Biochemist: What surface does this 94-residue minibinder cover on the spore coat protein of Butyricicoccus pullicaecorum?

Target: MDYALYDKVQAELGMIADVYGKECKNIIDSACNDPVMRDALLDLTKATQNALNQLAGCISESLIASSK

Starting binder: SSKLFEVFGFILNGYDKPLSEIYELLIKEMGEEEAYDALSNAIRQFGVEKIFNNFEKMLERLKKYFSKEEYEKLLKEIKEGKKKWKKELYKISQ

Structural biologist: A long, largely hydrophobic helical face bordered by charged residues, against which the binder lays three helices. All structures and binding outcomes here come from computational prediction rather than measurement.

Biochemist: What happens with the binder replacements p.Leu4Ala and p.Ile11Glu?

Structural biologist: The variant comes out far behind in the prediction, so the starting design remains the incumbent, our best so far. In helix 1, Leu4 touches target Met37 and Leu41, while Ile11 nestles among target Cys24, Ile28, Leu41 and Leu44. The variant cannot be placed reliably. Burying a carboxylate is probably costly, though shortening Leu4 may also matter.

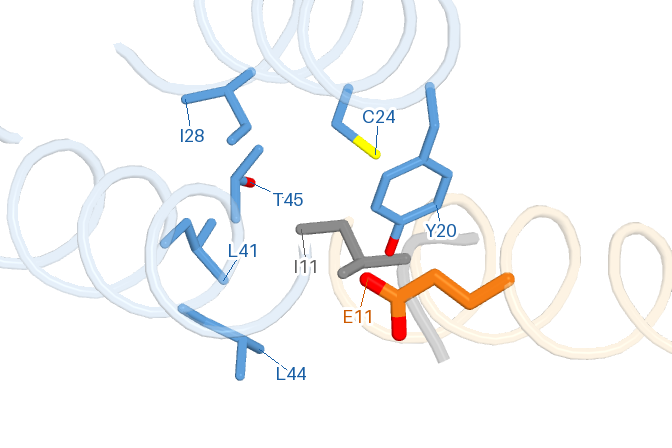
p.Ile11Glu laid onto the earlier pose, with the old side chain gray, the new one orange, and target residues including Cys24, Ile28 and Leu41 blue. In every panel, a dashed line is a polar contact in that particular model; the text follows the consensus of the predictions, so the two can differ.

Biochemist: What about p.Leu39Ile, in helix 2?

Structural biologist: It is predicted to be harmless, with no gain, and is not kept. Leucine rests against target Ile59, whereas isoleucine only grazes it, suggesting that this contact has some slack.

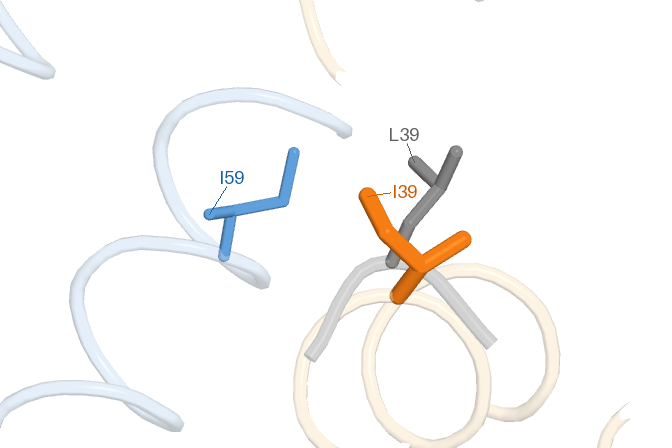
p.Leu39Ile beside target Ile59.

Biochemist: And p.Ile22Leu, in helix 1?

Structural biologist: Predicted binding is about the same, and the incumbent stays. Leucine retains isoleucine's contact with target Leu13 and also reaches Ile59, but rearranging the same hydrophobic volume apparently adds little.

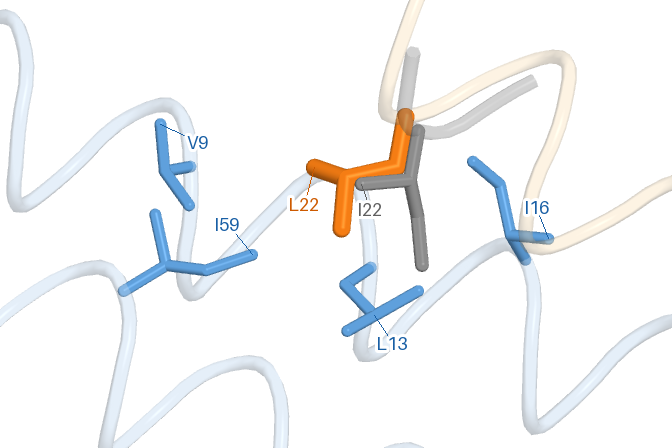
p.Ile22Leu among target Val9, Leu13, Ile16 and Ile59.

Biochemist: How do p.Phe10Gln and p.Glu29Phe fare together?

Structural biologist: They come out level in the prediction, and neither is retained. Gln10 keeps the ring's contact with target Ile27 but loses Cys24. Phe29 gives up a salt bridge to target Lys8, still touches Leu5 and Lys8, and adds Val9. Gains and losses may cancel.

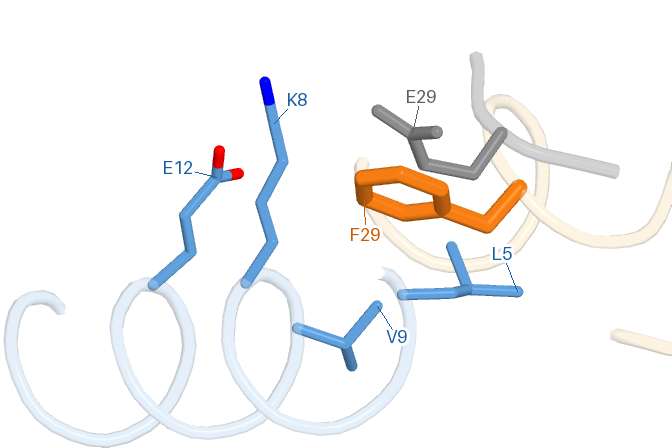
p.Glu29Phe near target Leu5, Lys8, Val9 and Glu12.

Biochemist: What of p.Phe10Tyr with p.Phe55Asp?

Structural biologist: That pair is predicted to weaken binding, and yields no trustworthy pose. In the incumbent, Phe10 lies on target Cys24 and Ile27, and Phe55 in helix 3 covers target Leu44. Aspartate seems a poor partner for leucine, but the tyrosine's effect cannot be separated.

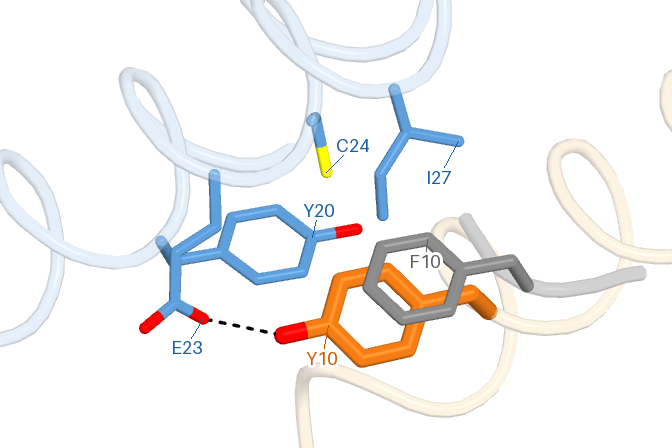
p.Phe10Tyr with target Tyr20, Glu23, Cys24 and Ile27.

Biochemist: And if p.Phe55Asp accompanies p.Met30Arg?

Structural biologist: The variant falls far behind in the prediction, its placement uncertain. Charges replace Met30, which touches target Leu63, and Phe55, which touches target Leu44. Both variants containing Asp55 lose, casting suspicion on it without isolating it.

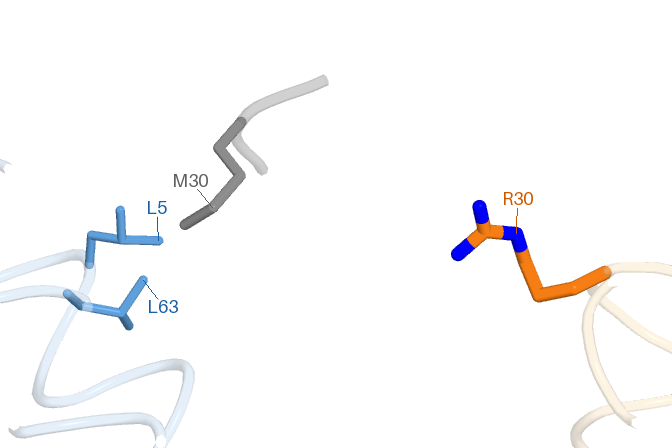
p.Met30Arg laid onto the earlier pose, near target Leu5 and Leu63.

Biochemist: What do p.Ile22Tyr and p.Met30Ile do?

Structural biologist: They are predicted to strengthen binding, and this variant becomes the incumbent. Where Ile22 meets only target Leu13, tyrosine also reaches Ile16, Leu52, Leu55 and Ala56, and hydrogen-bonds to the Leu52 backbone. Ile30 only brushes target Leu5 and Leu63, loosening methionine's contact with the latter. A ring spanning the target's helices with its hydroxyl satisfied is a plausible explanation, although the replacements arrive together.

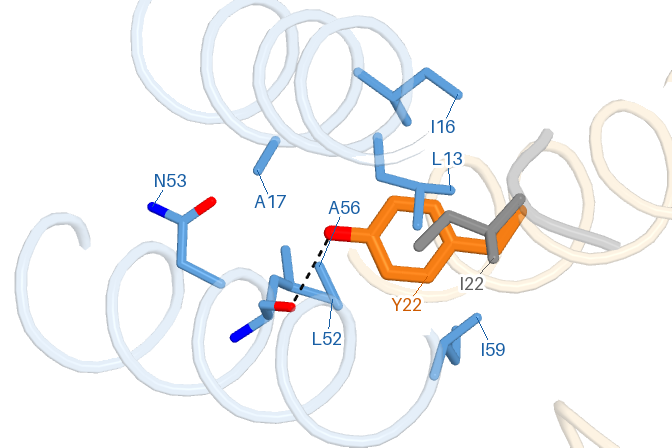
p.Ile22Tyr among target Leu13, Ile16, Leu52 and Ala56.

Biochemist: How about p.Leu25Tyr, a helical turn along?

Structural biologist: It is predicted to be very harmful, so leucine stays. Leu25 sits against target Glu12 and Leu13. The longer, rigid ring may not fit there, but without a dependable pose the contacts cannot tell us.

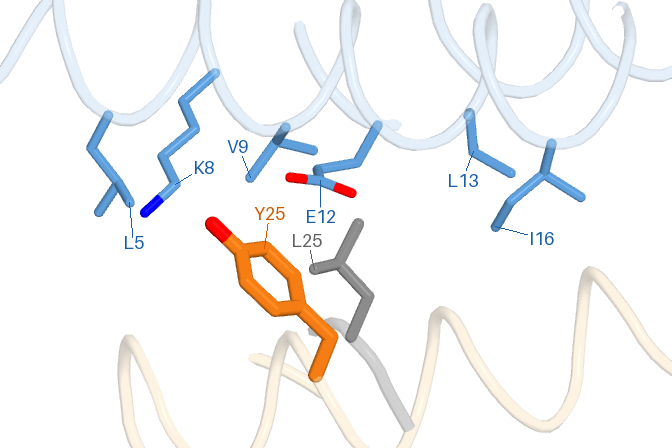
p.Leu25Tyr near target Val9, Glu12, Leu13 and Ile16.

Biochemist: And p.Ile51Leu, in helix 3?

Structural biologist: The prediction hardly moves, and the incumbent stands. The side chain shifts from target Ala51 to Thr48, apparently exchanging one modest contact for another.

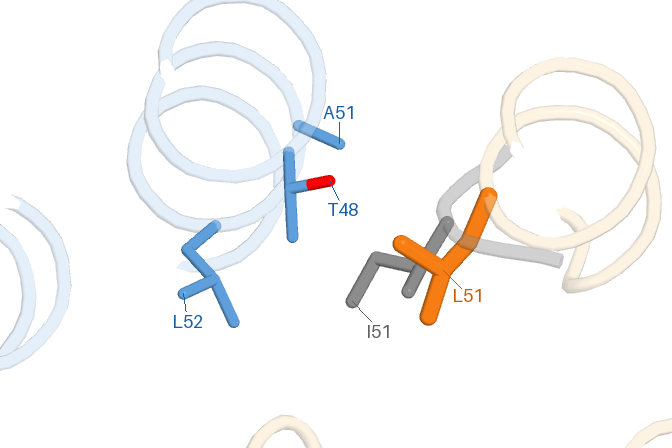
p.Ile51Leu beside target Thr48, Ala51 and Leu52.

Biochemist: What follows from p.Tyr22Ser plus p.Leu26Trp?

Structural biologist: Binding is predicted to weaken greatly, and no reliable arrangement emerges. Serine is too short to fill Tyr22's space between target Leu13 and Leu52, while tryptophan may crowd the spot where Leu26 meets target Ile59. Either could be responsible.

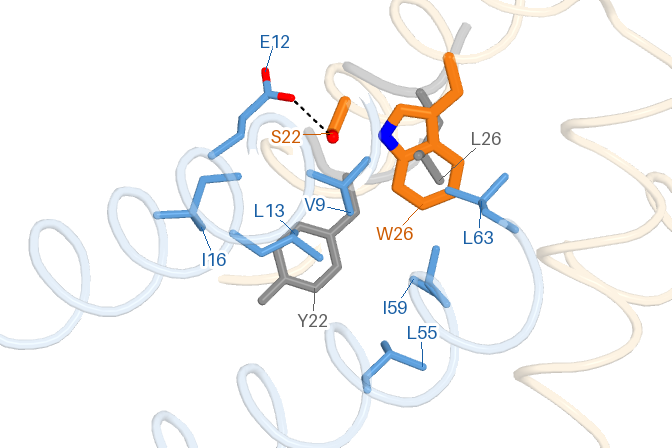
p.Tyr22Ser and p.Leu26Trp with target Val9, Leu13, Leu55 and Ile59.

Biochemist: What about p.Tyr15Phe with p.Ala38Val?

Structural biologist: This variant comes out ahead in the prediction, and both replacements carry forward. The incumbent's Tyr15 touches target Tyr20; Phe15 also contacts Thr48 and Leu52, perhaps settling more easily without a hydroxyl to accommodate. In helix 2, Ala38 scarcely reaches the target, whereas valine rests on target Ser62 and Leu63, with a backbone hydrogen bond to Ser62. Both changes could improve the fit.

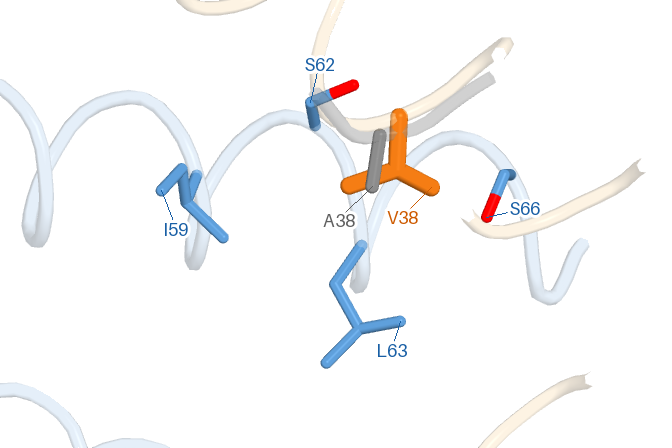
p.Ala38Val facing target Ile59, Ser62, Leu63 and Ser66.

Biochemist: And p.Phe10Trp with p.Ala42Ile?

Structural biologist: Together they are predicted to be very harmful. Trp10 keeps phenylalanine's contacts with target Glu23, Cys24 and Ile27. Ile42 adds target Leu55 to alanine's partners Cys58 and Ile59, but binder Val38 loses target Ser62 and Leu63. The added bulk may prop helix 2 away.

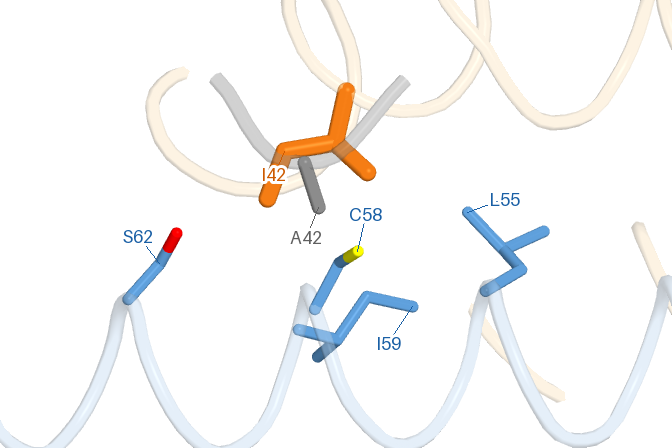
p.Ala42Ile against target Leu55, Cys58, Ile59 and Ser62.

Biochemist: How does p.Glu29Asp with p.Ala42Gln compare?

Structural biologist: It lands far behind the incumbent in the prediction. Asp29 preserves the salt bridge to target Lys8 but loses glutamate's packing against Leu5 and Lys8. Gln42 keeps alanine's contacts and hydrogen-bonds to target Ser62, while binder Val38 loses its bond there. Shorter reach at 29 or crowding at 42 may outweigh the new bond.

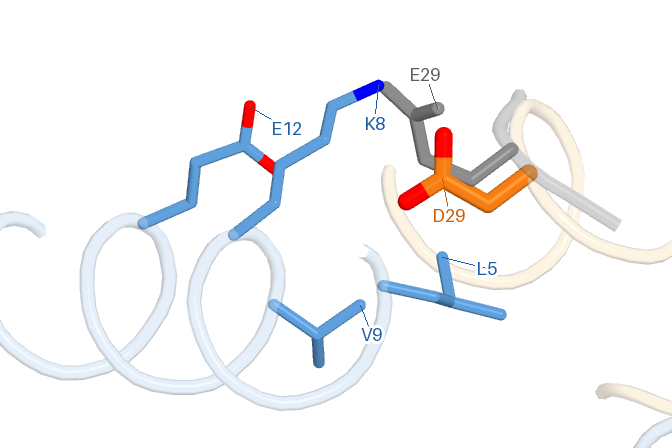
p.Glu29Asp near target Leu5, Lys8, Val9 and Glu12.

Biochemist: What happens with p.Phe8Trp and p.Phe10Trp?

Structural biologist: They are predicted to weaken binding, so both phenylalanines remain. Trp8 keeps target Leu44 and adds Leu41, but Trp10 loses target Glu23 and Cys24, holding only Ile27. Binder Tyr22 and Met58 also lose target Ala56 and Ala40, respectively, suggesting that the larger rings disturb the overall seating.

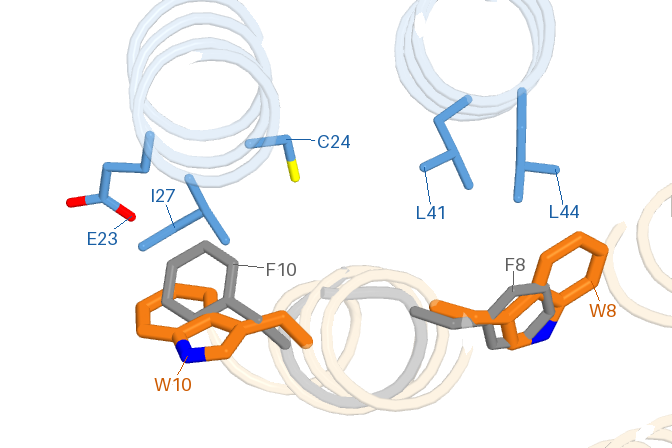
p.Phe8Trp and p.Phe10Trp with target Glu23, Cys24, Ile27, Leu41 and Leu44.

Biochemist: And p.Pro18Ala?

Structural biologist: It is predicted to be helpful and joins the incumbent. Proline touches target Tyr20 and Leu52, and alanine only Leu52, so local contacts do not explain the gain. Alanine restores a backbone amide hydrogen within helix 1, which may regularize the helix. Farther away, binder Val38 gains target Ile59, and binder Gln45 meets target Cys58 and hydrogen-bonds to Glu61.

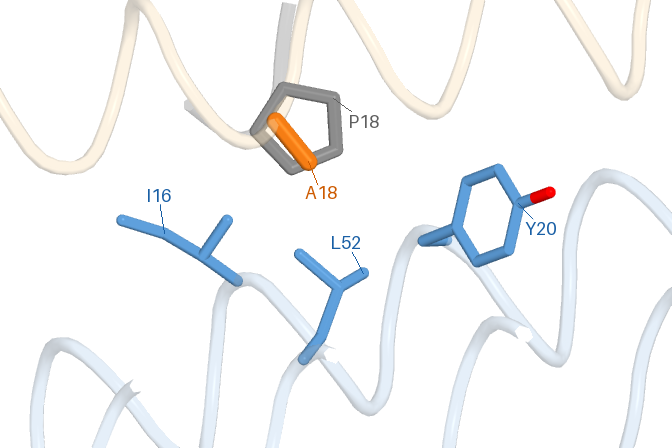
p.Pro18Ala beside target Ile16, Tyr20 and Leu52.

Biochemist: What do p.Leu26Ser and p.Phe55Gln give?

Structural biologist: A large predicted weakening of binding. Leu26 packs against target Ile59, which serine hardly reaches. Phe55 covers target Leu44 and Thr48, whereas glutamine merely skims Leu44. Lost hydrophobic packing is the likely cause, though each replacement's share is unknown.

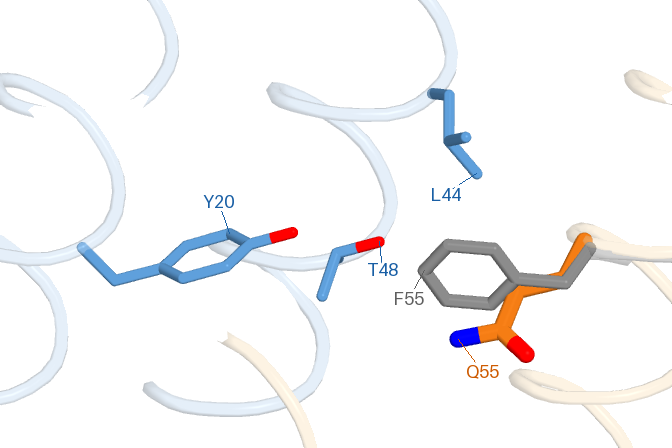
p.Phe55Gln near target Tyr20, Leu44 and Thr48.

Biochemist: How about p.Tyr65Phe, in helix 3?

Structural biologist: It is predicted to be harmless but no improvement, so tyrosine stays. Phenylalanine retains target Met37 and adds Val36, and the hydroxyl seems to matter little.

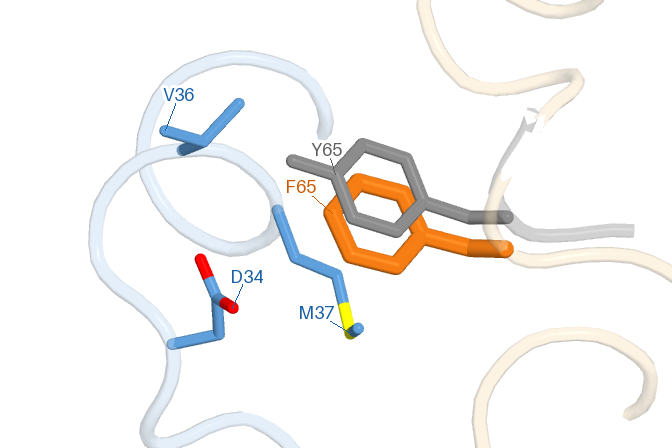
p.Tyr65Phe beside target Asp34, Val36 and Met37.

Biochemist: Which design is best overall?

Structural biologist: The one carrying p.Tyr15Phe, p.Pro18Ala, p.Ile22Tyr, p.Met30Ile and p.Ala38Val. It comes out far ahead of the start in the prediction, with a confidently modelled interface.

Its sequence is: SSKLFEVFGFILNGFDKALSEYYELLIKEIGEEEAYDVLSNAIRQFGVEKIFNNFEKMLERLKKYFSKEEYEKLLKEIKEGKKKWKKELYKISQ

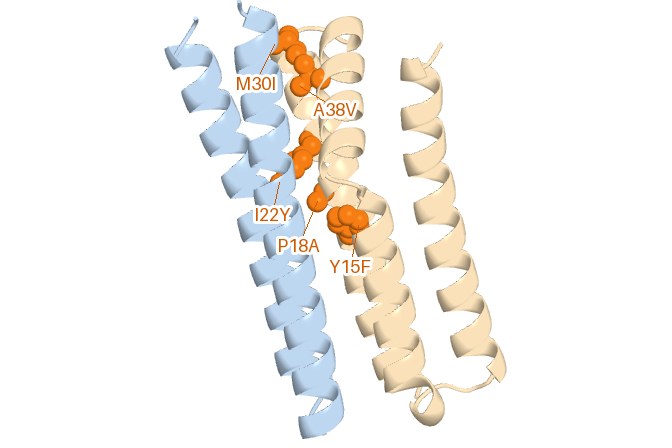
The whole final complex, with the target pale blue, the binder pale orange and side chains that differ from the start as orange spheres.

Biochemist: So what does this target want from a binder?

Structural biologist: The predictions favor a continuous hydrophobic face with carefully sized side chains. On binder helix 1, that means Leu4 and Ile11 against target Leu41, Phe15 against target Tyr20 and Leu52, helix-friendly alanine at 18, and Tyr22 spanning target Leu13 to Leu52 with a hydrogen bond to the backbone. Leucines suit binder positions 25 and 26. On helix 2, they favor Val38 and a small Ala42 over target Ile59, and on helix 3, Phe55 over target Leu44 and Thr48. Conservative replacements at binder positions 39, 51 and 65 make little predicted difference.

The predictions disfavor proline at 18 and tyrosine at 25. From paired replacements, and so less certainly, they also argue against charged or small polar residues at 11, 22 and 26, aspartate or glutamine at 55, tryptophan at 10, and extra bulk at 42.